Editing a nanobody against YgaV

The nanobody covers a patch of YgaV, a putative helix-turn-helix transcriptional regulator, where helices lie beside a strand. In the starting design, its CDR3 loop rests against the helices, while CDR1, CDR2 and part of the framework meet the strand and its surroundings.

Target sequence: MTPEDQDELDVRIASMAKALGHPARLKILRLLARTPGCIGGDIVEAVGLAQSTVSEHLRILKAAGVIEGQIVPPRVCYSLAAGALTPLAVLTRDLEIAGRESGGCVTPISDQG

Starting nanobody: EVQLVESGGGLVQPGGSLRLSCAASGRIVSINTMAWYRQAPGKGRELVAGISRSGSANYADSVKGRFTISRDNAKNTLYLQMNSLRPEDTAVYYCAAEVVVLGDDGLYYLYDPYYWGQGTLVTVSS

Computed backbone of the complex, before any changes:
Amino acid sequence: MTPEDQDELDVRIASMAKALGHPARLKILRLLARTPGCIGGDIVEAVGLAQSTVSEHLRILKAAGVIEGQIVPPRVCYSLAAGALTPLAVLTRDLEIAGRESGGCVTPISDQG
Amino acid sequence: EVQLVESGGGLVQPGGSLRLSCAASGRIVSINTMAWYRQAPGKGRELVAGISRSGSANYADSVKGRFTISRDNAKNTLYLQMNSLRPEDTAVYYCAAEVVVLGDDGLYYLYDPYYWGQGTLVTVSS
Repeated sequence: MTPEDQDELDVRIASMAKALGHPARLKILRLLARTPGCIGGDIVEAVGLAQSTVSEHLRILKAAGVIEGQIVPPRVCYSLAAGALTPLAVLTRDLEIAGRESGGCVTPISDQG
Repeated sequence: EVQLVESGGGLVQPGGSLRLSCAASGRIVSINTMAWYRQAPGKGRELVAGISRSGSANYADSVKGRFTISRDNAKNTLYLQMNSLRPEDTAVYYCAAEVVVLGDDGLYYLYDPYYWGQGTLVTVSS
């Protein structure tokens, strides 16, 4: 993996993490996870927010690639994008493992004033 | 700057075929939904067909069975195969796309509204 590839992966992971960083968006994601197929109008009702606010949350999730929209006229329906969260899942798992394997805080020996 | 450029329009007789292309260029991270719209003289713009990033396609009833939408994600290119053309298909055809770009903070953003092409004219007449 080149340095450019790693940078690109980190941007993708950061974008996904930012997209998940809101309680309303987590509510949307949990709804999609428990509802088979493609879901439309129930999202507004489930979140309890104005339509324009829900639309902005969906736009953020789509930009990060976490959800996918499909035009099913006259509506758009939404579903989780298959496999999209794998890079973030791998990172968080690796960080959890590293945190358990740490021997604790390491302080440089240089003196103390 | 992102650009969508349509091509493949022209004059064709009823019953004929055309293949439209739309190439996206510029600083693009990825493209979500892509769609073809059309606008006949004196009418509003209407959806012809849409296709999701994963390839799920949908069509207006007036074109179902005659038109096929497809996309090449590696080339950021959208296609519309139009068969069995009728005079009522005469319109300017527009490409539309939900484009993901890199923001000033280095994160992904979806441009809103859609990016649109300039259109390509299709005329179906004998």

Nothing here is measured in a laboratory: all structures and effects on binding are computed. Residues are numbered sequentially along each chain, not by an antibody scheme, and every edit is made to the nanobody in the best design so far.

1. Problem: Leu110 in CDR3 nestles against the target's Arg59, Lys62 and Ala63, with a backbone hydrogen bond to Arg59. What is the expected outcome of tryptophan in place of Leu110? Solution: Probably much diminished binding. No reliable bound arrangement emerges, perhaps because the double ring is too large for this spot.

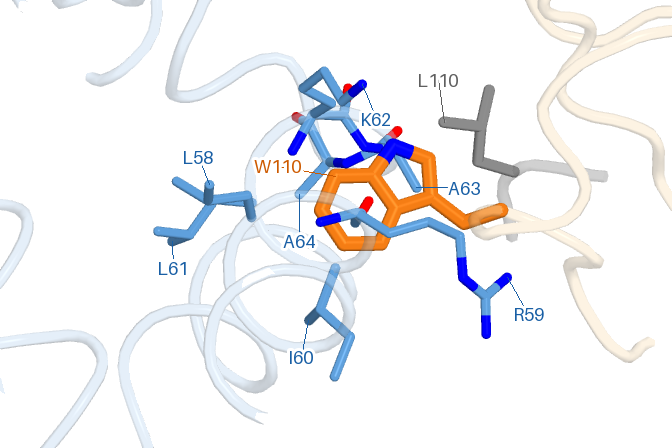
Tryptophan (orange) in place of Leu110 (gray), overlaid on the earlier pose, with target residues (blue) including Arg59, Lys62 and Ala63. Each close-up shows one of several predicted models, with close polar atoms joined by dashes; the text follows the consensus of the predictions, so the two can differ.

2. Problem: Arg53 in CDR2 only grazes the target's Glu68. Does tyrosine in place of Arg53 make the nanobody bind better? Solution: No, it is predicted to bind worse. Its placement becomes uncertain; a positive charge near Glu68 may help even without close contact.

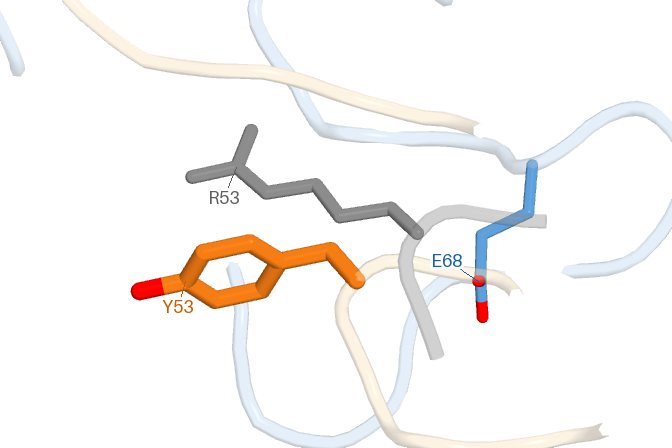
Tyrosine in place of Arg53, with the target's Glu68.

3. Problem: Val100 in CDR3 brushes the target's Ala63. Does the variant with glutamine in place of Val100 lose affinity? Solution: Yes, predicted affinity falls sharply. No convincing complex forms, and a longer, polar side chain may be a poor neighbor for alanine's methyl group.

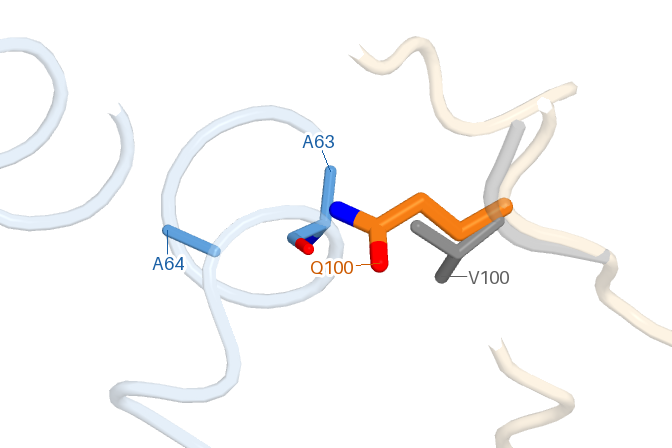
Glutamine in place of Val100, overlaid on the earlier pose, with the target's Ala63 and Ala64.

4. Problem: Tyr108 in CDR3 lies across the target's Val11, Arg12 and Ser15, with a backbone hydrogen bond to Ser15. Does aspartate in place of Tyr108 undermine the best design so far? Solution: Yes, modelled binding suffers badly. The nanobody finds no dependable position, probably because a short, charged group cannot cover the helix as the ring does.

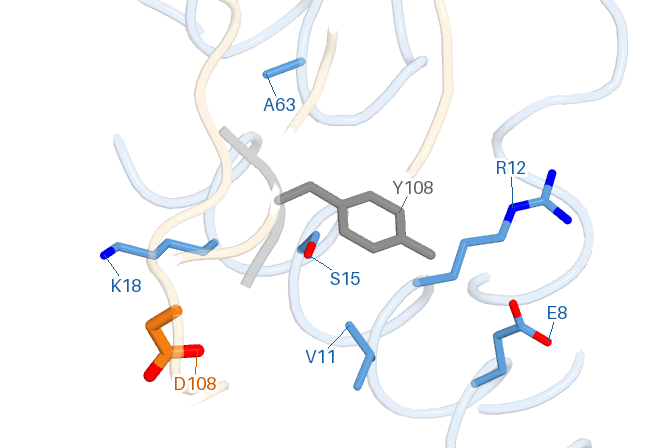
Aspartate in place of Tyr108, overlaid on the earlier pose, with the target's Val11, Arg12 and Ser15.

5. Problem: Asp112 in CDR3 leans on the target's Arg59 and forms a salt bridge with it. With arginine in place of Asp112, how well does the nanobody bind? Solution: Far less well, the prediction says. The bound geometry is unresolved, plausibly because reversing the charge turns attraction into repulsion.

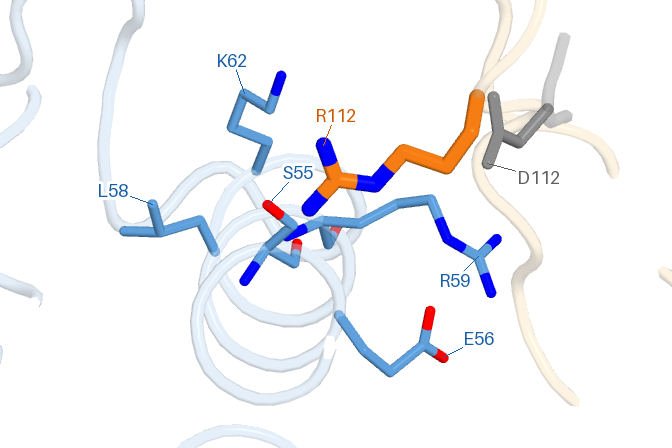
Arginine in place of Asp112, overlaid on the earlier pose, with the target's Glu56, Arg59 and Lys62.

6. Problem: Tyr109 in CDR3 hydrogen-bonds to the target's Lys18. Is the variant with aspartate in place of Tyr109 a poorer binder? Solution: Yes, it is predicted to be far poorer. Although aspartate could in principle pair with lysine, no trustworthy complex results, suggesting that this position needs a large, uncharged ring.

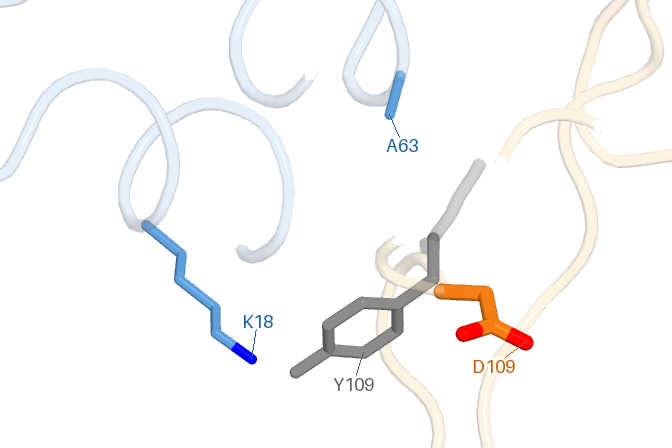
Aspartate in place of Tyr109, with the target's Lys18 and Ala63.

7. Problem: Leu110 still sits among the target's Arg59, Lys62 and Ala63. What is the expected outcome of aspartate in place of Leu110? Solution: Probably greatly diminished binding, with no clear placement on the target. Despite their positive tips, Arg59 and Lys62 seem to offer this position their hydrocarbon stems, which suit leucine.

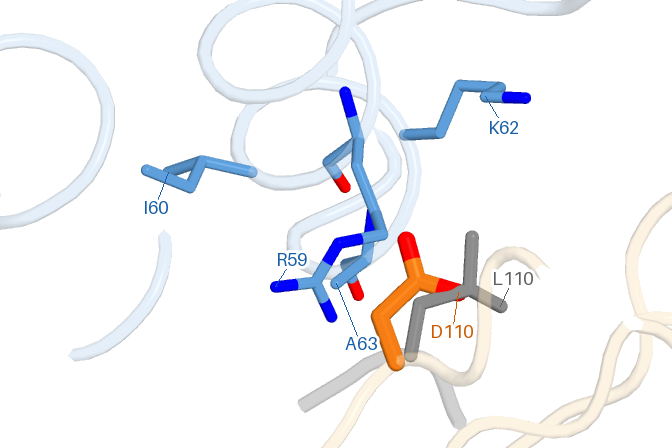
Aspartate in place of Leu110, overlaid on the earlier pose, with the target's Arg59, Lys62 and Ala63.

8. Problem: Val100 makes only light contact with the target's Ala63. Does tryptophan in place of Val100 improve binding? Solution: No, computed binding is much worse, and the docking is uncertain. With glutamine also failing, the likely preference is for something compact as well as nonpolar.

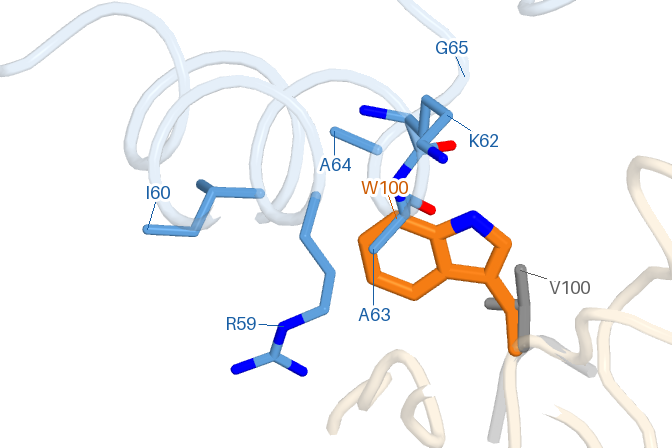
Tryptophan in place of Val100, overlaid on the earlier pose, with the target's Lys62, Ala63 and Ala64.

9. Problem: Tyr111 in CDR3 has no lasting contact with the target. Does the variant with aspartate in place of Tyr111 lose affinity? Solution: No, it gains predicted affinity and replaces the start as the best design so far. Asp111 has no stable partner either, but the nanobody's Glu98 now presses against the target's Lys62. The benefit may be indirect, through loop shape or added negative charge near a positive surface.

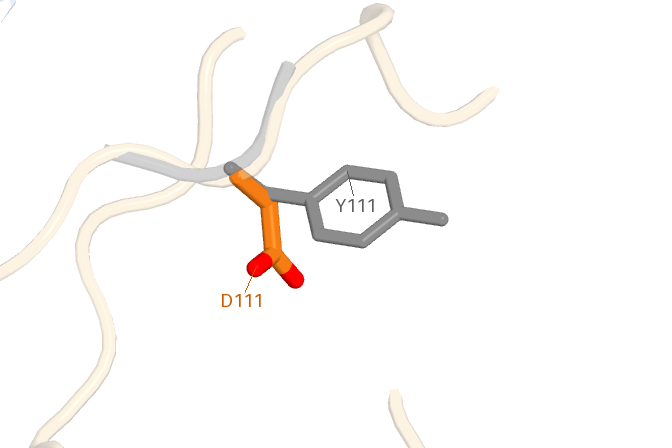
Aspartate in place of Tyr111, with no target residue close enough to draw.

10. Problem: Ser56 in CDR2 just reaches the target's Gln70. Does arginine in place of Ser56 undermine what the best design so far does well? Solution: No, it builds on it, and the edit is kept for its better predicted binding. Arg56 forms a salt bridge with the target's Glu68 and a hydrogen bond to its Ser79. Length and positive charge probably let it engage partners that serine cannot.

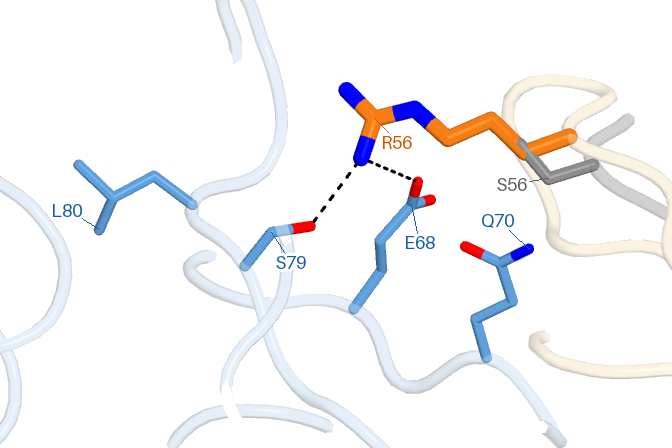
Arginine in place of Ser56, with the target's Glu68, Gln70 and Ser79.

11. Problem: Ser52 in CDR2 now skims the target's Glu68 and Gly69. With phenylalanine in place of Ser52, how well does the nanobody bind? Solution: It is expected to bind far less well. The ring rests on the target's Gln70, but the nanobody loses Ser54's backbone hydrogen bond and Arg56's salt bridge to target Glu68, plus Asn58's hydrogen bond to the backbone of target Ile71. The bulk probably pushes CDR2 out of position.

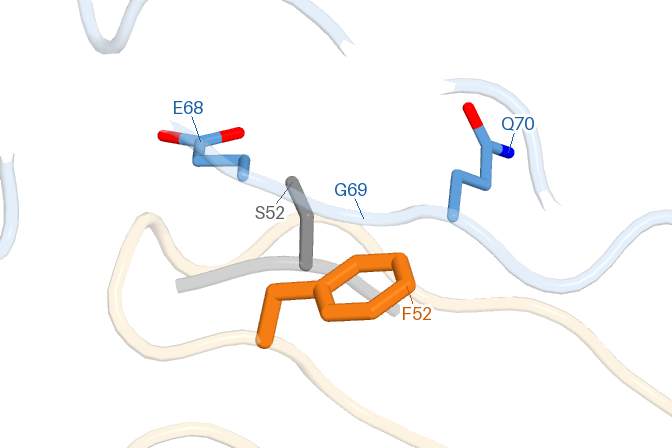
Phenylalanine in place of Ser52, with the target's Glu68, Gly69 and Gln70.

12. Problem: Leu107 in CDR3 rests on the target's Ala14. Is the variant with tyrosine in place of Leu107 a poorer binder than the best design so far? Solution: Yes, it is modelled as poorer. Tyrosine lies against both Ala14 and Lys18 of the target, so the contacts do not explain the decline.

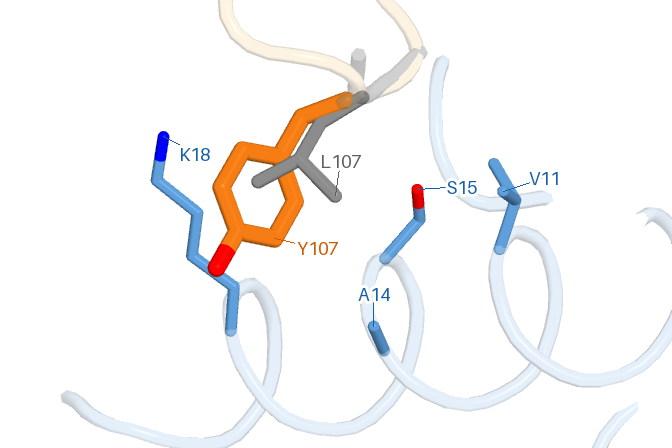
Tyrosine in place of Leu107, with the target's Ala14 and Lys18.

13. Problem: Gly106 in CDR3 has glancing contact with the target's Val11. What is the expected outcome of aspartate in place of Gly106? Solution: Probably diminished binding. The contact with Val11 stays faint, while the nanobody's Asp105 loses its salt bridge to the target's Lys18. Glycine's flexibility may let the loop aim that neighbor.

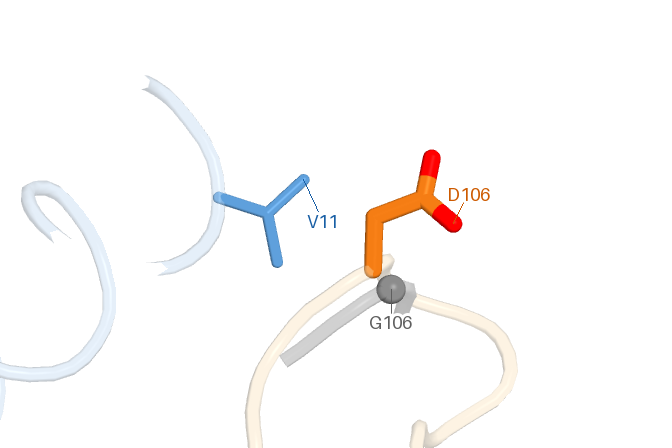
Aspartate in place of Gly106, with the target's Val11.

14. Problem: Tyr109 still hydrogen-bonds to the target's Lys18. Does tryptophan in place of Tyr109 make the nanobody bind better? Solution: No, predicted binding stays about the same, and tyrosine remains. Tryptophan instead lies against the target's Arg59, and the nanobody's Asn58 settles onto target Ile71. Set beside the aspartate result, this suggests that an aromatic ring matters more than the hydrogen bond.

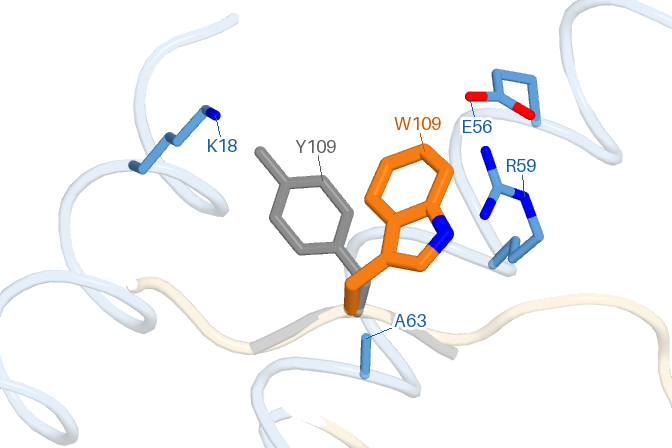
Tryptophan in place of Tyr109, with the target's Lys18 and Arg59.

15. Problem: Ser54 in CDR2 hydrogen-bonds to the target's Glu68 through both backbone and side chain. Does the variant with histidine in place of Ser54 lose affinity? Solution: Yes, the computed loss is large. Histidine hardly reaches Glu68. The nanobody's Arg56 trades its bonds to target Glu68 and Ser79 for a hydrogen bond to Gln70, and its Glu98 stops pressing on target Lys62. Serine's small hydroxyl probably helps organize the network around Glu68.

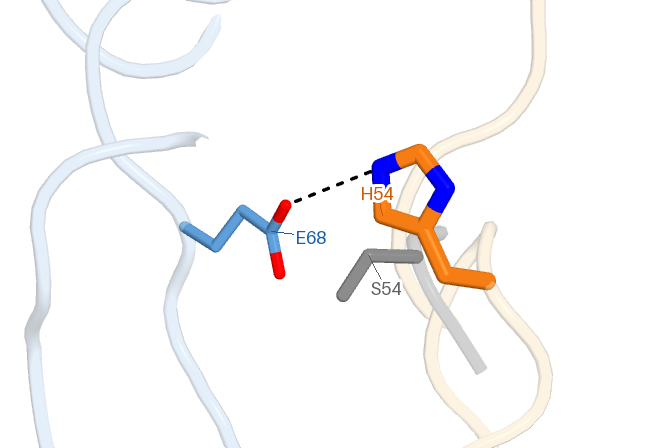
Histidine in place of Ser54, with the target's Glu68.

16. Problem: Pro113 in CDR3 makes no consistent contact with the target. Does glutamate in place of Pro113 undermine the best design so far? Solution: No, predicted binding improves, and the edit is carried forward. Glu113 also lacks a regular partner, but the nanobody's Ser52, Arg56 and Asn58 now fit against the target's Glu68, Gln70 and Ile71, respectively, while its Tyr109 loses the hydrogen bond to target Lys18. A freer backbone or extra negative charge may be responsible.

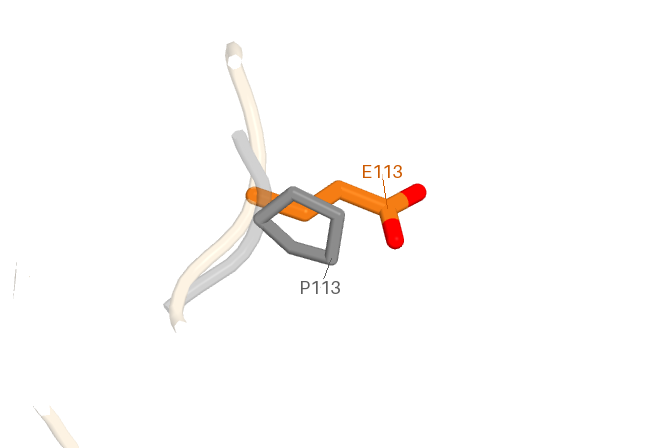
Glutamate in place of Pro113, with no target residue close enough to draw.

17. Problem: Ser54 keeps its hydrogen bonds to the target's Glu68 in the design carrying Glu113. With histidine in place of Ser54 in this setting, how well does the nanobody bind? Solution: Far less well, by prediction. Histidine again only grazes Glu68, while the nanobody's Ser52 loses its hold on that residue and its Arg56 no longer rests on target Gln70. The repeated result suggests that the ring fits poorly in either setting.

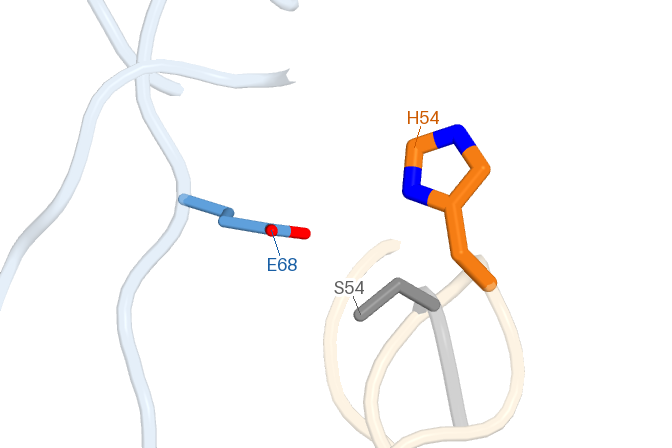
Histidine in place of Ser54 in the design carrying Glu113, with the target's Glu68.

The best design overall has arginine in place of Ser56, aspartate in place of Tyr111 and glutamate in place of Pro113. It is predicted to bind far better than the start, with a confidently modelled interface.

Final nanobody: EVQLVESGGGLVQPGGSLRLSCAASGRIVSINTMAWYRQAPGKGRELVAGISRSGRANYADSVKGRFTISRDNAKNTLYLQMNSLRPEDTAVYYCAAEVVVLGDDGLYYLDDEYYWGQGTLVTVSS

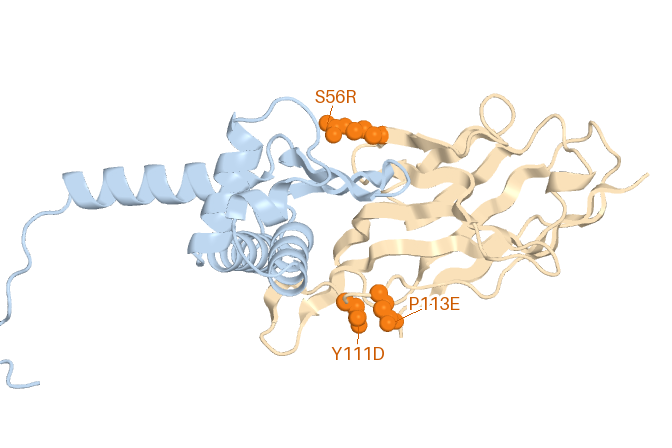
The final complex, with the target pale blue, the nanobody pale orange and the side chains that differ from the start as orange spheres.

At the target's strand, the predictions favor a polar network around Glu68: small serines at nanobody positions 52 and 54, arginine at 56, and Arg53 retained nearby. The nanobody's Thr33 and Asn58 hydrogen-bond to the strand's backbone, and its Leu47 covers target Ile71 and Pro73.

At the helices, they favor a nanobody with compact Val100, leucines at 107 and 110, tyrosine at 108 and an aromatic ring at 109. Its Glu98 and Asp105 pair with the target's Lys62 and Lys18, with Gly106 apparently supporting the latter pair. Acidic residues suit positions 111 to 113, although none holds a steady contact in the final complex. The predictions argue against bulky rings at 52, 54, 100 and 110, glutamine at 100, tyrosine at 53 or 107, arginine at 112, and aspartate at 106 or 108 to 110, even with positive target residues close by.